Designing a nanobody against a Burkholderiales anti-anti-sigma factor

The target, an anti-anti-sigma factor from Burkholderiales: MLILPATITSREARDTQRMLSSALQQEAKAPGEAEVTVDASGLQRFDSAALAVLLECQRLAKAWGKGFVVRHAPSKLSDLARLYGVDTLLMPVAEPAPERVA

The starting nanobody, numbered sequentially along the chain: QVQLVESGGGVVQTGDSLMLSCTVSGHISNNYRIGWFRQTPRKQREFVAAIFWFGDITIYGNSVKGRFTVSRDNAKNMVYLRMNSLKPEDTAVYFCAVSPVVSVRQVGPENYDYWGQGTQVTVSS

Backbone model:
Amino acid sequence: MLILPATITSREARDTQRMLSSALQQEAKAPGEAEVTVDASGLQRFDSAALAVLLECQRLAKAWGKGFVVRHAPSKLSDLARLYGVDTLLMPVAEPAPERVA
Amino acid sequence: QVQLVESGGGVVQTGDSLMLSCTVSGHISNNYRIGWFRQTPRKQREFVAAIFWFGDITIYGNSVKGRFTVSRDNAKNMVYLRMNSLKPEDTAVYFCAVSPVVSVRQVGPENYDYWGQGTQVTVSS
């Protein structure tokens, strides 16, 4: 599981991407997990650059044969992802409880 | 630069509880994890617990899981380690440290940039 930093704006994006890509590579080497989870509960300040960072992480996870999901995204980030049409790619609707989907 | 100061160590008896504090001072702008480590004289530093300064993620070492609780108070710039059901094996110097790592893995001491001076905890039988 990866943890987002508190601030991801255009000023932080390149360094944040490099740091997350390195950590993502370590997560992808870990056996037994089909998905890489990114926890966004600590994210406080961001712009559209945060989506660009997350999209690149999703691409890398896919390239390494792993799924990718962002959890606990602030509502403003989820709204921004929806506006750009990437919400289902980054933040798939929580899988419903299997028994209750029916 | 970040400075860390531990406090709250002391001598207690088996089964007692003790709370350690870590005062975090200096500029902490982003992206950090505060960890607790402990060390006995002939051994390497052992990971105890960690908490992220933002968000709700905590990490515990196997030897302390269920007995120790890490918490924080961002307004006071404090991280706490509450140690319950203490055993003689918990006797060590306890350190807090800060890390820029954005993962719940890589908990070893080589991933931490700044360290406190340590506080002694002694658990007598």
């Amino acid at each position: 599981m990866l943890i987002l930093p508190a601030t991801i704006t255009s000023r932080e994006a390149r360094d944040t991407q490099r740091m997350l890509s390195s950590a993502l590579q370590q997560e992808a080497k870990a056996p037994g997990e089909a998905e890489v989870t990114v926890d966004a509960s600590g994210l406080q300040r961001f712009d559209s650059a945060a989506l660009a960072v997350l999209l690149e992480c999703q691409r890398l996870a896919k390239a390494w044969g792993k799924g990718f999901v962002v959890r606990h995204a602030p509502s403003k980030l989820s709204d921004l992802a929806r506006l750009y049409g990437v919400d289902t790619l980054l933040m798939p609707v929580a899988e419903p409880a299997p028994e209750r989907v029916a | 630069q970040v400075q860390l100061v531990e406090s709250g160590g002391g001598v207690v008896q088996t089964g007692d509880s003790l709370m350690l504090s870590c005062t975090v001072s200096g500029h902490i702008s982003n992206n950090y994890r505060i960890g607790w480590f402990r060390q006995t004289p002939r051994k390497q530093r052992e990971f105890v617990a960690a908490i992220f300064w933002f968000g709700d993620i905590t990490i515990y070492g196997n030897s302390v899981k269920g007995r120790f609780t890490v918490s924080r108070d961002n307004a006071k710039n404090m991280v706490y380690l509450r140690m319950n059901s203490l055993k003689p094996e918990d006797t060590a110097v306890y350190f807090c440290a800060v890390s820029p790592v954005v993962s719940v893995r890589q908990v070893g001491p080589e991933n931490y940039d700044y360290w406190g001076q340590g506080t002694q905890v002694t658990v007598s039988s």

Every structure and outcome here is a computer's prediction about the interface, and none was measured in a lab.

The first candidate made the substitution N31I in the nanobody's CDR1, and the model said it weakened the interface compared with the starting design. N31 had rested against the target's P5. Isoleucine might seem a natural partner for proline, but with the polar amide replaced by a branched hydrocarbon, the nanobody could no longer be placed with confidence.

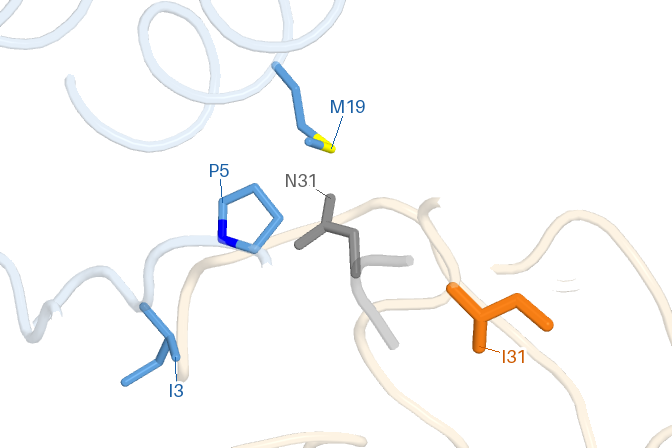
N31I near the target's I3, P5 and M19, with the old side chain in gray, the new one in orange and target residues in blue. Only one of the repeated predictions is pictured each time, with dashes for its possible hydrogen bonds; the text counts only contacts that most of the models share.

Upon N31D, the complex was predicted to form less readily. Aspartate has nearly the shape of asparagine, but it is negatively charged and its side chain cannot donate a hydrogen bond. Again no reliable pose emerged, suggesting that the amide itself mattered beside the target's P5.

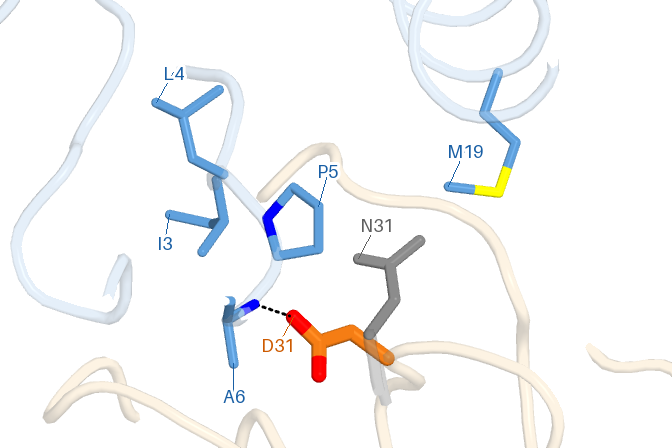
N31D with the target's I3, L4, P5, A6 and M19.

The bottom line on N31I, D56S and V102H together was poorer predicted binding. In CDR2, D56 had only grazed the target's S41. In CDR3, V102 had made a backbone-to-backbone hydrogen bond with the target's I3 while nestling against M19 and L20, a greasy spot that may not suit histidine. The pose became uncertain, but N31I had done that alone, so the other substitutions could not be judged.

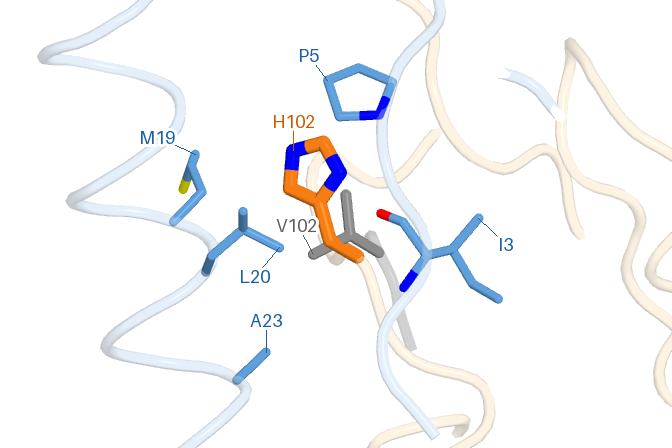
V102H with the target's I3, P5, M19, L20 and A23.

The model said G55R, in CDR2, weakened the interface. Glycine had sat lightly against the target's S41 and G42, and the arginine version found no dependable placement. A long, charged side chain may have been hard to fit there, or the loop may have missed glycine's flexibility.

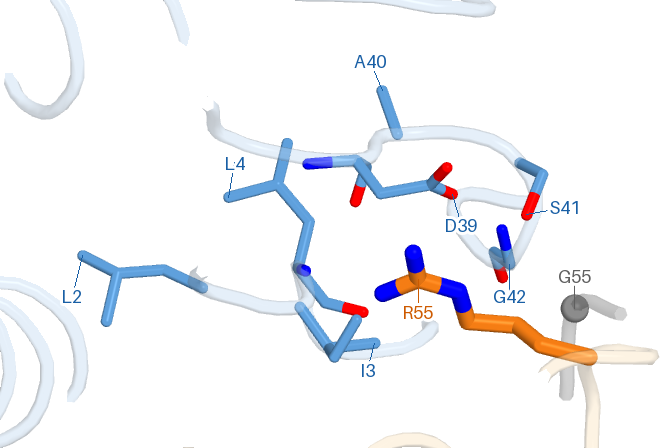
G55R laid onto the earlier design's pose, near the target's I3, D39, S41 and G42.

With R105W in CDR3, the complex was predicted to form much less readily. R105 had lain along the target's E27 and formed salt bridges with E27 and E33. Tryptophan offers bulk but no positive charge for those glutamates, which probably explained why the model lost confidence in the pose.

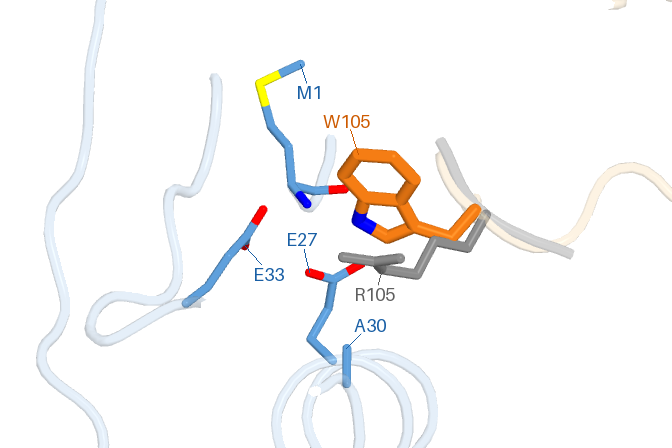
R105W laid onto the earlier design's pose, with the target's M1, E27, A30 and E33.

The verdict on I57L in CDR2 was far poorer predicted binding. I57 had fitted against the target's M1, I3 and D39, whereas the leucine version had no trustworthy pose. The two side chains are isomers that branch at different carbons, so this patch seemed to depend on shape as well as greasiness.

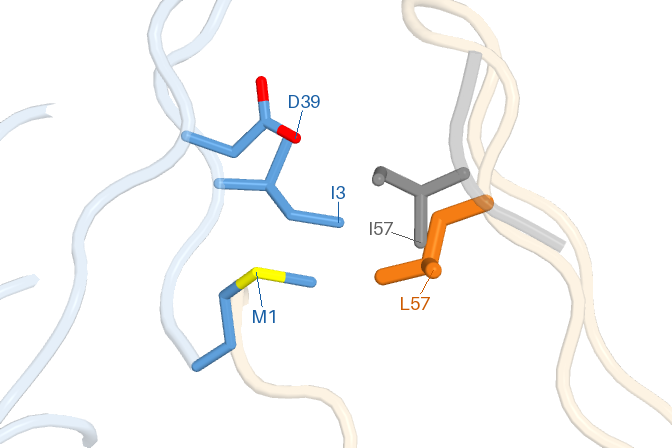
I57L with the target's M1, I3 and D39.

According to the model, V104T in CDR3 greatly strengthened the interface. V104 had paired its backbone with that of the target's M1 and leaned on M1 and I3. Threonine kept all of this and added a hydrogen bond to the M1 backbone. It has valine's branched shape with a hydroxyl in place of one methyl, which likely let it satisfy a polar group without disturbing the fit. This candidate became the running best.

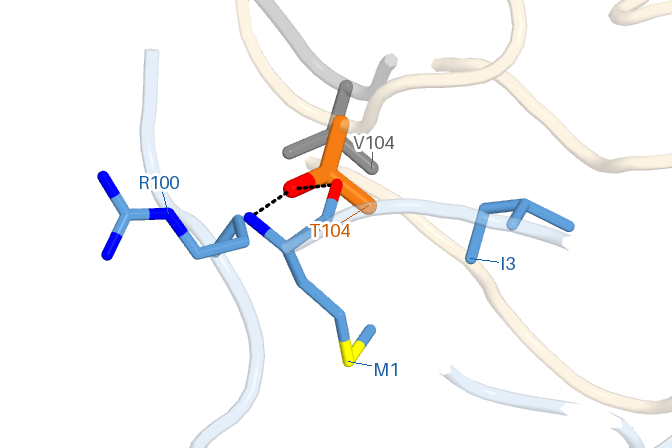
V104T with the target's M1 and I3.

Upon N31Y, the complex was expected to form far less readily than with the running best. There, N31 had touched the target's P5 and hydrogen-bonded to the backbone of L4. Tyrosine made no lasting contact, and the pose shifted. The nanobody's Y32 reached the target's M19, but F54 came away from the target's G42 and Q44, and V102 from its L20. All the replacements at position 31 pointed toward a need for a small, neutral amide.

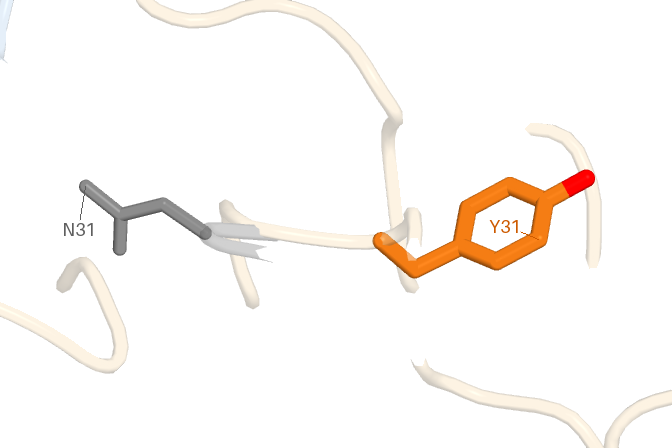
N31Y, with the old binder laid onto the new pose and no target residue close enough to draw.

The bottom line on V102I, T104V and Q106S, all in CDR3, was much poorer predicted binding. V102 had lain against the target's M19 and L20, T104 had bonded to its M1, and Q106 had brushed its Q26. The model could not settle on a pose. Undoing the helpful threonine plausibly contributed, but the effects could not be separated.

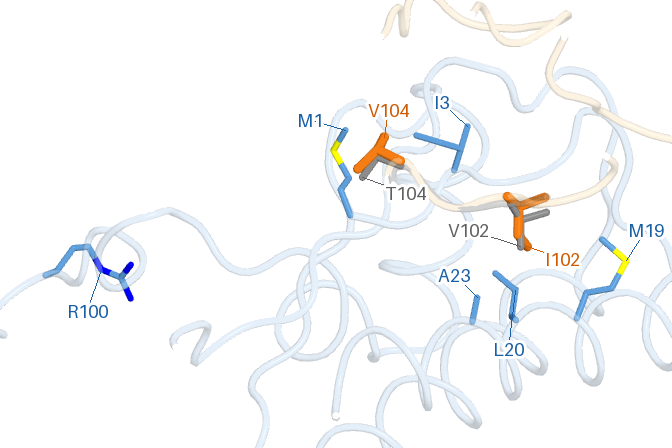
V102I and T104V with the target's M1, I3, M19, L20 and A23.

The model said P100R in CDR3 strengthened the interface. Proline had made no consistent contact, and arginine only skimmed the target's M19. The gains came elsewhere: the nanobody's N30 settled against the target's A6 with a backbone-to-backbone hydrogen bond, and Q106 closed in on the target's Q26. Removing proline's rigid ring may have let the loops seat differently. The running best now carried V104T and P100R.

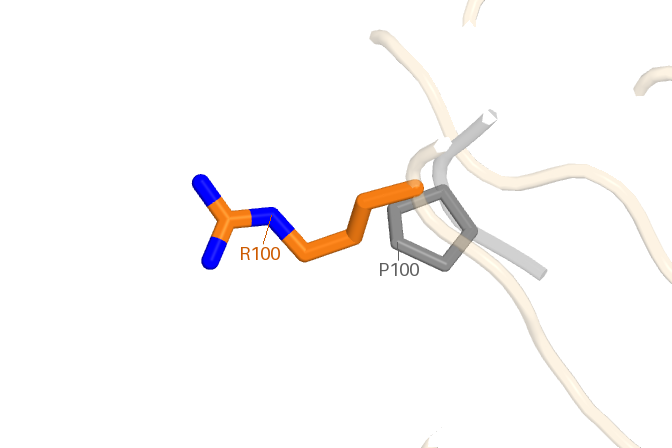
P100R, with no target residue close enough to draw.

With F54L, G55Y and S103T, the complex was predicted to form much less readily. F54 had covered the target's A6, G42 and Q44, while leucine kept only A6. Y55 reached much further than glycine, lying against the target's I3, D39 and G42 and hydrogen-bonding to the backbone of L4, D39 and G42. T103 turned serine's faint contacts into a hydrogen bond to the target's M1 backbone and a fit against A23.

The nanobody's R100 also gained a salt bridge with the target's D15 and closer contact with M19. However, N30 let go of the target's A6, and N31 lost a contact with its M19. The many new interactions did not add up to a better prediction, and no single substitution could be blamed.

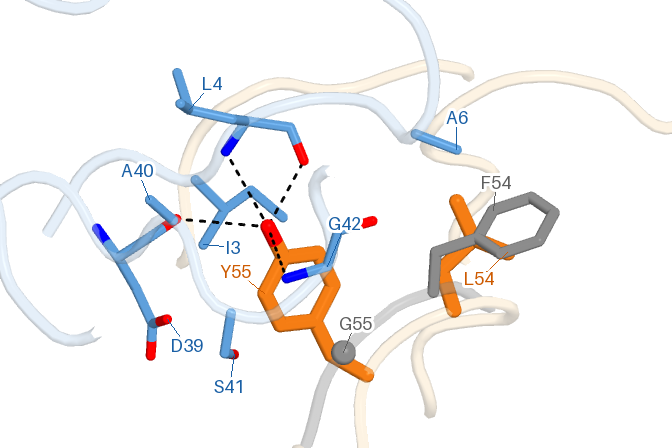
G55Y and F54L with the target's I3, L4, A6, D39 and G42.

The verdict on F52L, F54Y and Q106L was far poorer predicted binding. F52, in CDR2, had pressed on the target's I3, F54 on its A6, G42 and Q44, and Q106 on its Q26. No convincing pose remained. Losing the aromatic ring over I3 was one possible cause, though this candidate could not isolate it.

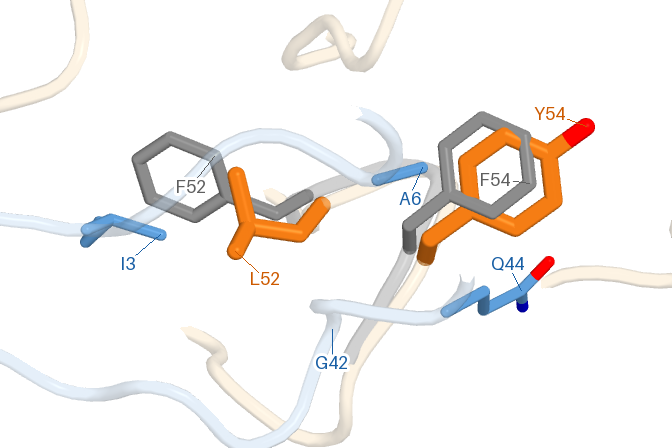
F54Y and F52L with the target's I3, A6, G42 and Q44.

In the model, I34L in CDR1 weakened the interface. Neither side chain kept up any contact with the target, yet the nanobody's N30 lost its hold on the target's A6, and N31 slipped off its M19. Position 34 usually points into a nanobody's core, so the substitution may have altered the support beneath CDR1.

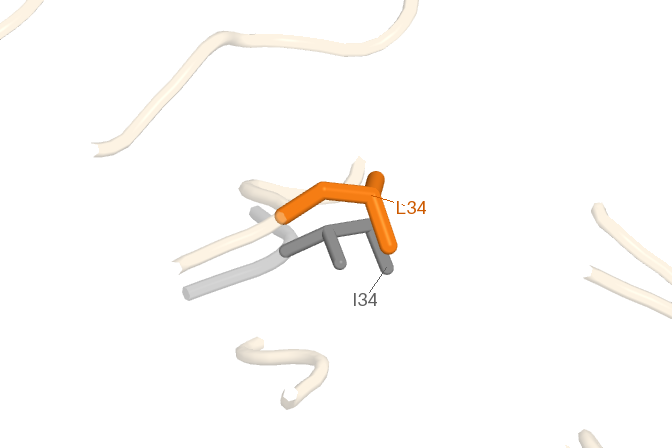
I34L, with no target residue near enough to be shown.

Upon S103A, the complex was predicted to form far less readily. Serine and alanine both only grazed the target's M1, L2, I3, A23 and E27. The nanobody's R105 gained contact with the target's A30, but N30 lost its bond and contact with A6, and D56 lost a backbone hydrogen bond to the target's S41. S103 had hydrogen-bonded to the target's E27 in the starting design, so its hydroxyl may have mattered, but the local contacts did not explain so large a drop.

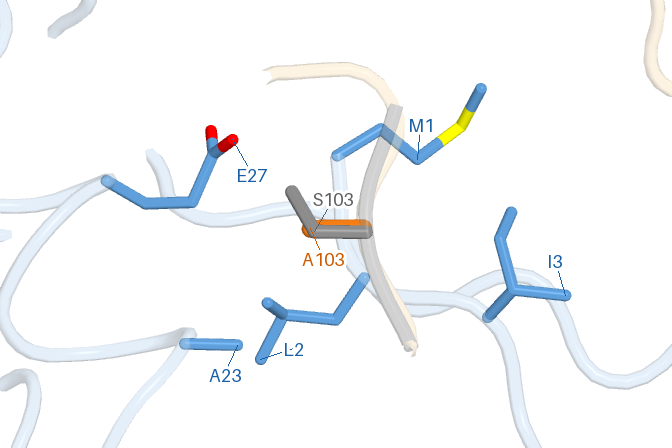
S103A with the target's M1, L2, I3, A23 and E27.

The bottom line on G55L was much poorer predicted binding. Where glycine had just met the target's S41 and G42, leucine left the model without a credible pose. Arginine and tyrosine had also featured in losing candidates here, suggesting that bulk was unwelcome whatever its chemistry, even when it made contacts.

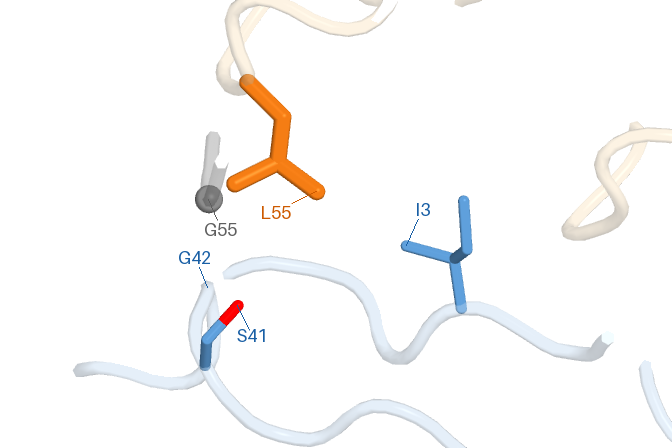
G55L with the target's I3, S41 and G42.

The model said F54Y, G55S and S99A together strengthened the interface. Y54 kept phenylalanine's contact with the target's A6 but not those with G42 and Q44. S55 stayed lightly against the target's S41 and G42 and also brushed I3, while position 99 in CDR3 had no stable contact before or after. The nanobody's D56 lost its backbone hydrogen bond to the target's S41. These contacts did not explain the gain, and no one substitution could take the credit. All three were carried into the running best.

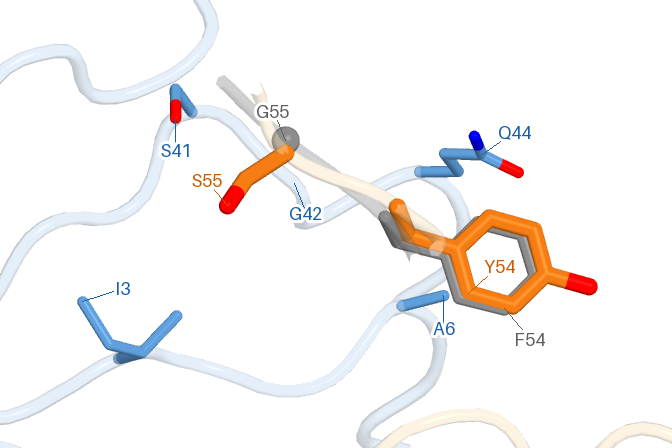
F54Y and G55S with the target's I3, A6, S41, G42 and Q44.

That candidate was the best overall, combining F54Y, G55S, S99A, P100R and V104T. It had a confidently modelled interface and was predicted to bind far better than the starting nanobody.

Its sequence was: QVQLVESGGGVVQTGDSLMLSCTVSGHISNNYRIGWFRQTPRKQREFVAAIFWYSDITIYGNSVKGRFTVSRDNAKNMVYLRMNSLKPEDTAVYFCAVARVVSTRQVGPENYDYWGQGTQVTVSS

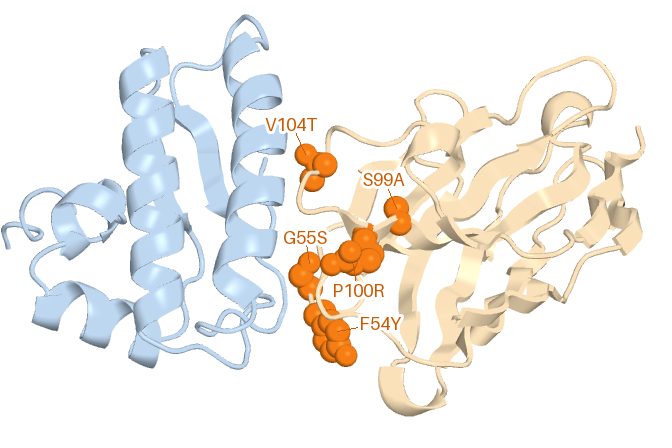
The final complex, with the target in pale blue, the nanobody in pale orange and side chains that differ from the start as orange spheres.

The predictions favored a binder that gripped the target's N-terminal stretch, from M1 to T7, through backbone hydrogen bonds and closely fitted side chains. In CDR3, that meant valine at 102, pairing with the target's I3 and resting on M19 and L20, and threonine at 104, bonding to its M1. A positive side chain at 105 answered the target's E27. Serine was preferred to alanine at 103, and arginine to proline at 100.

In CDR2, the favored design placed F52 and the beta-branched I57 over the target's I3, an aromatic ring at 54 against its A6, and a small residue, glycine or serine, at 55. In CDR1, it kept N30 against the target's A6 and T7, a neutral amide at 31 beside its P5, and isoleucine at 34 behind the loop.

The predictions argued against bulk at 55, replacing N31, giving up the charge at 105 and treating leucine as interchangeable with isoleucine. They also favored keeping N30 seated on the target's A6, a contact that several losing candidates gave up even as some added new ones elsewhere.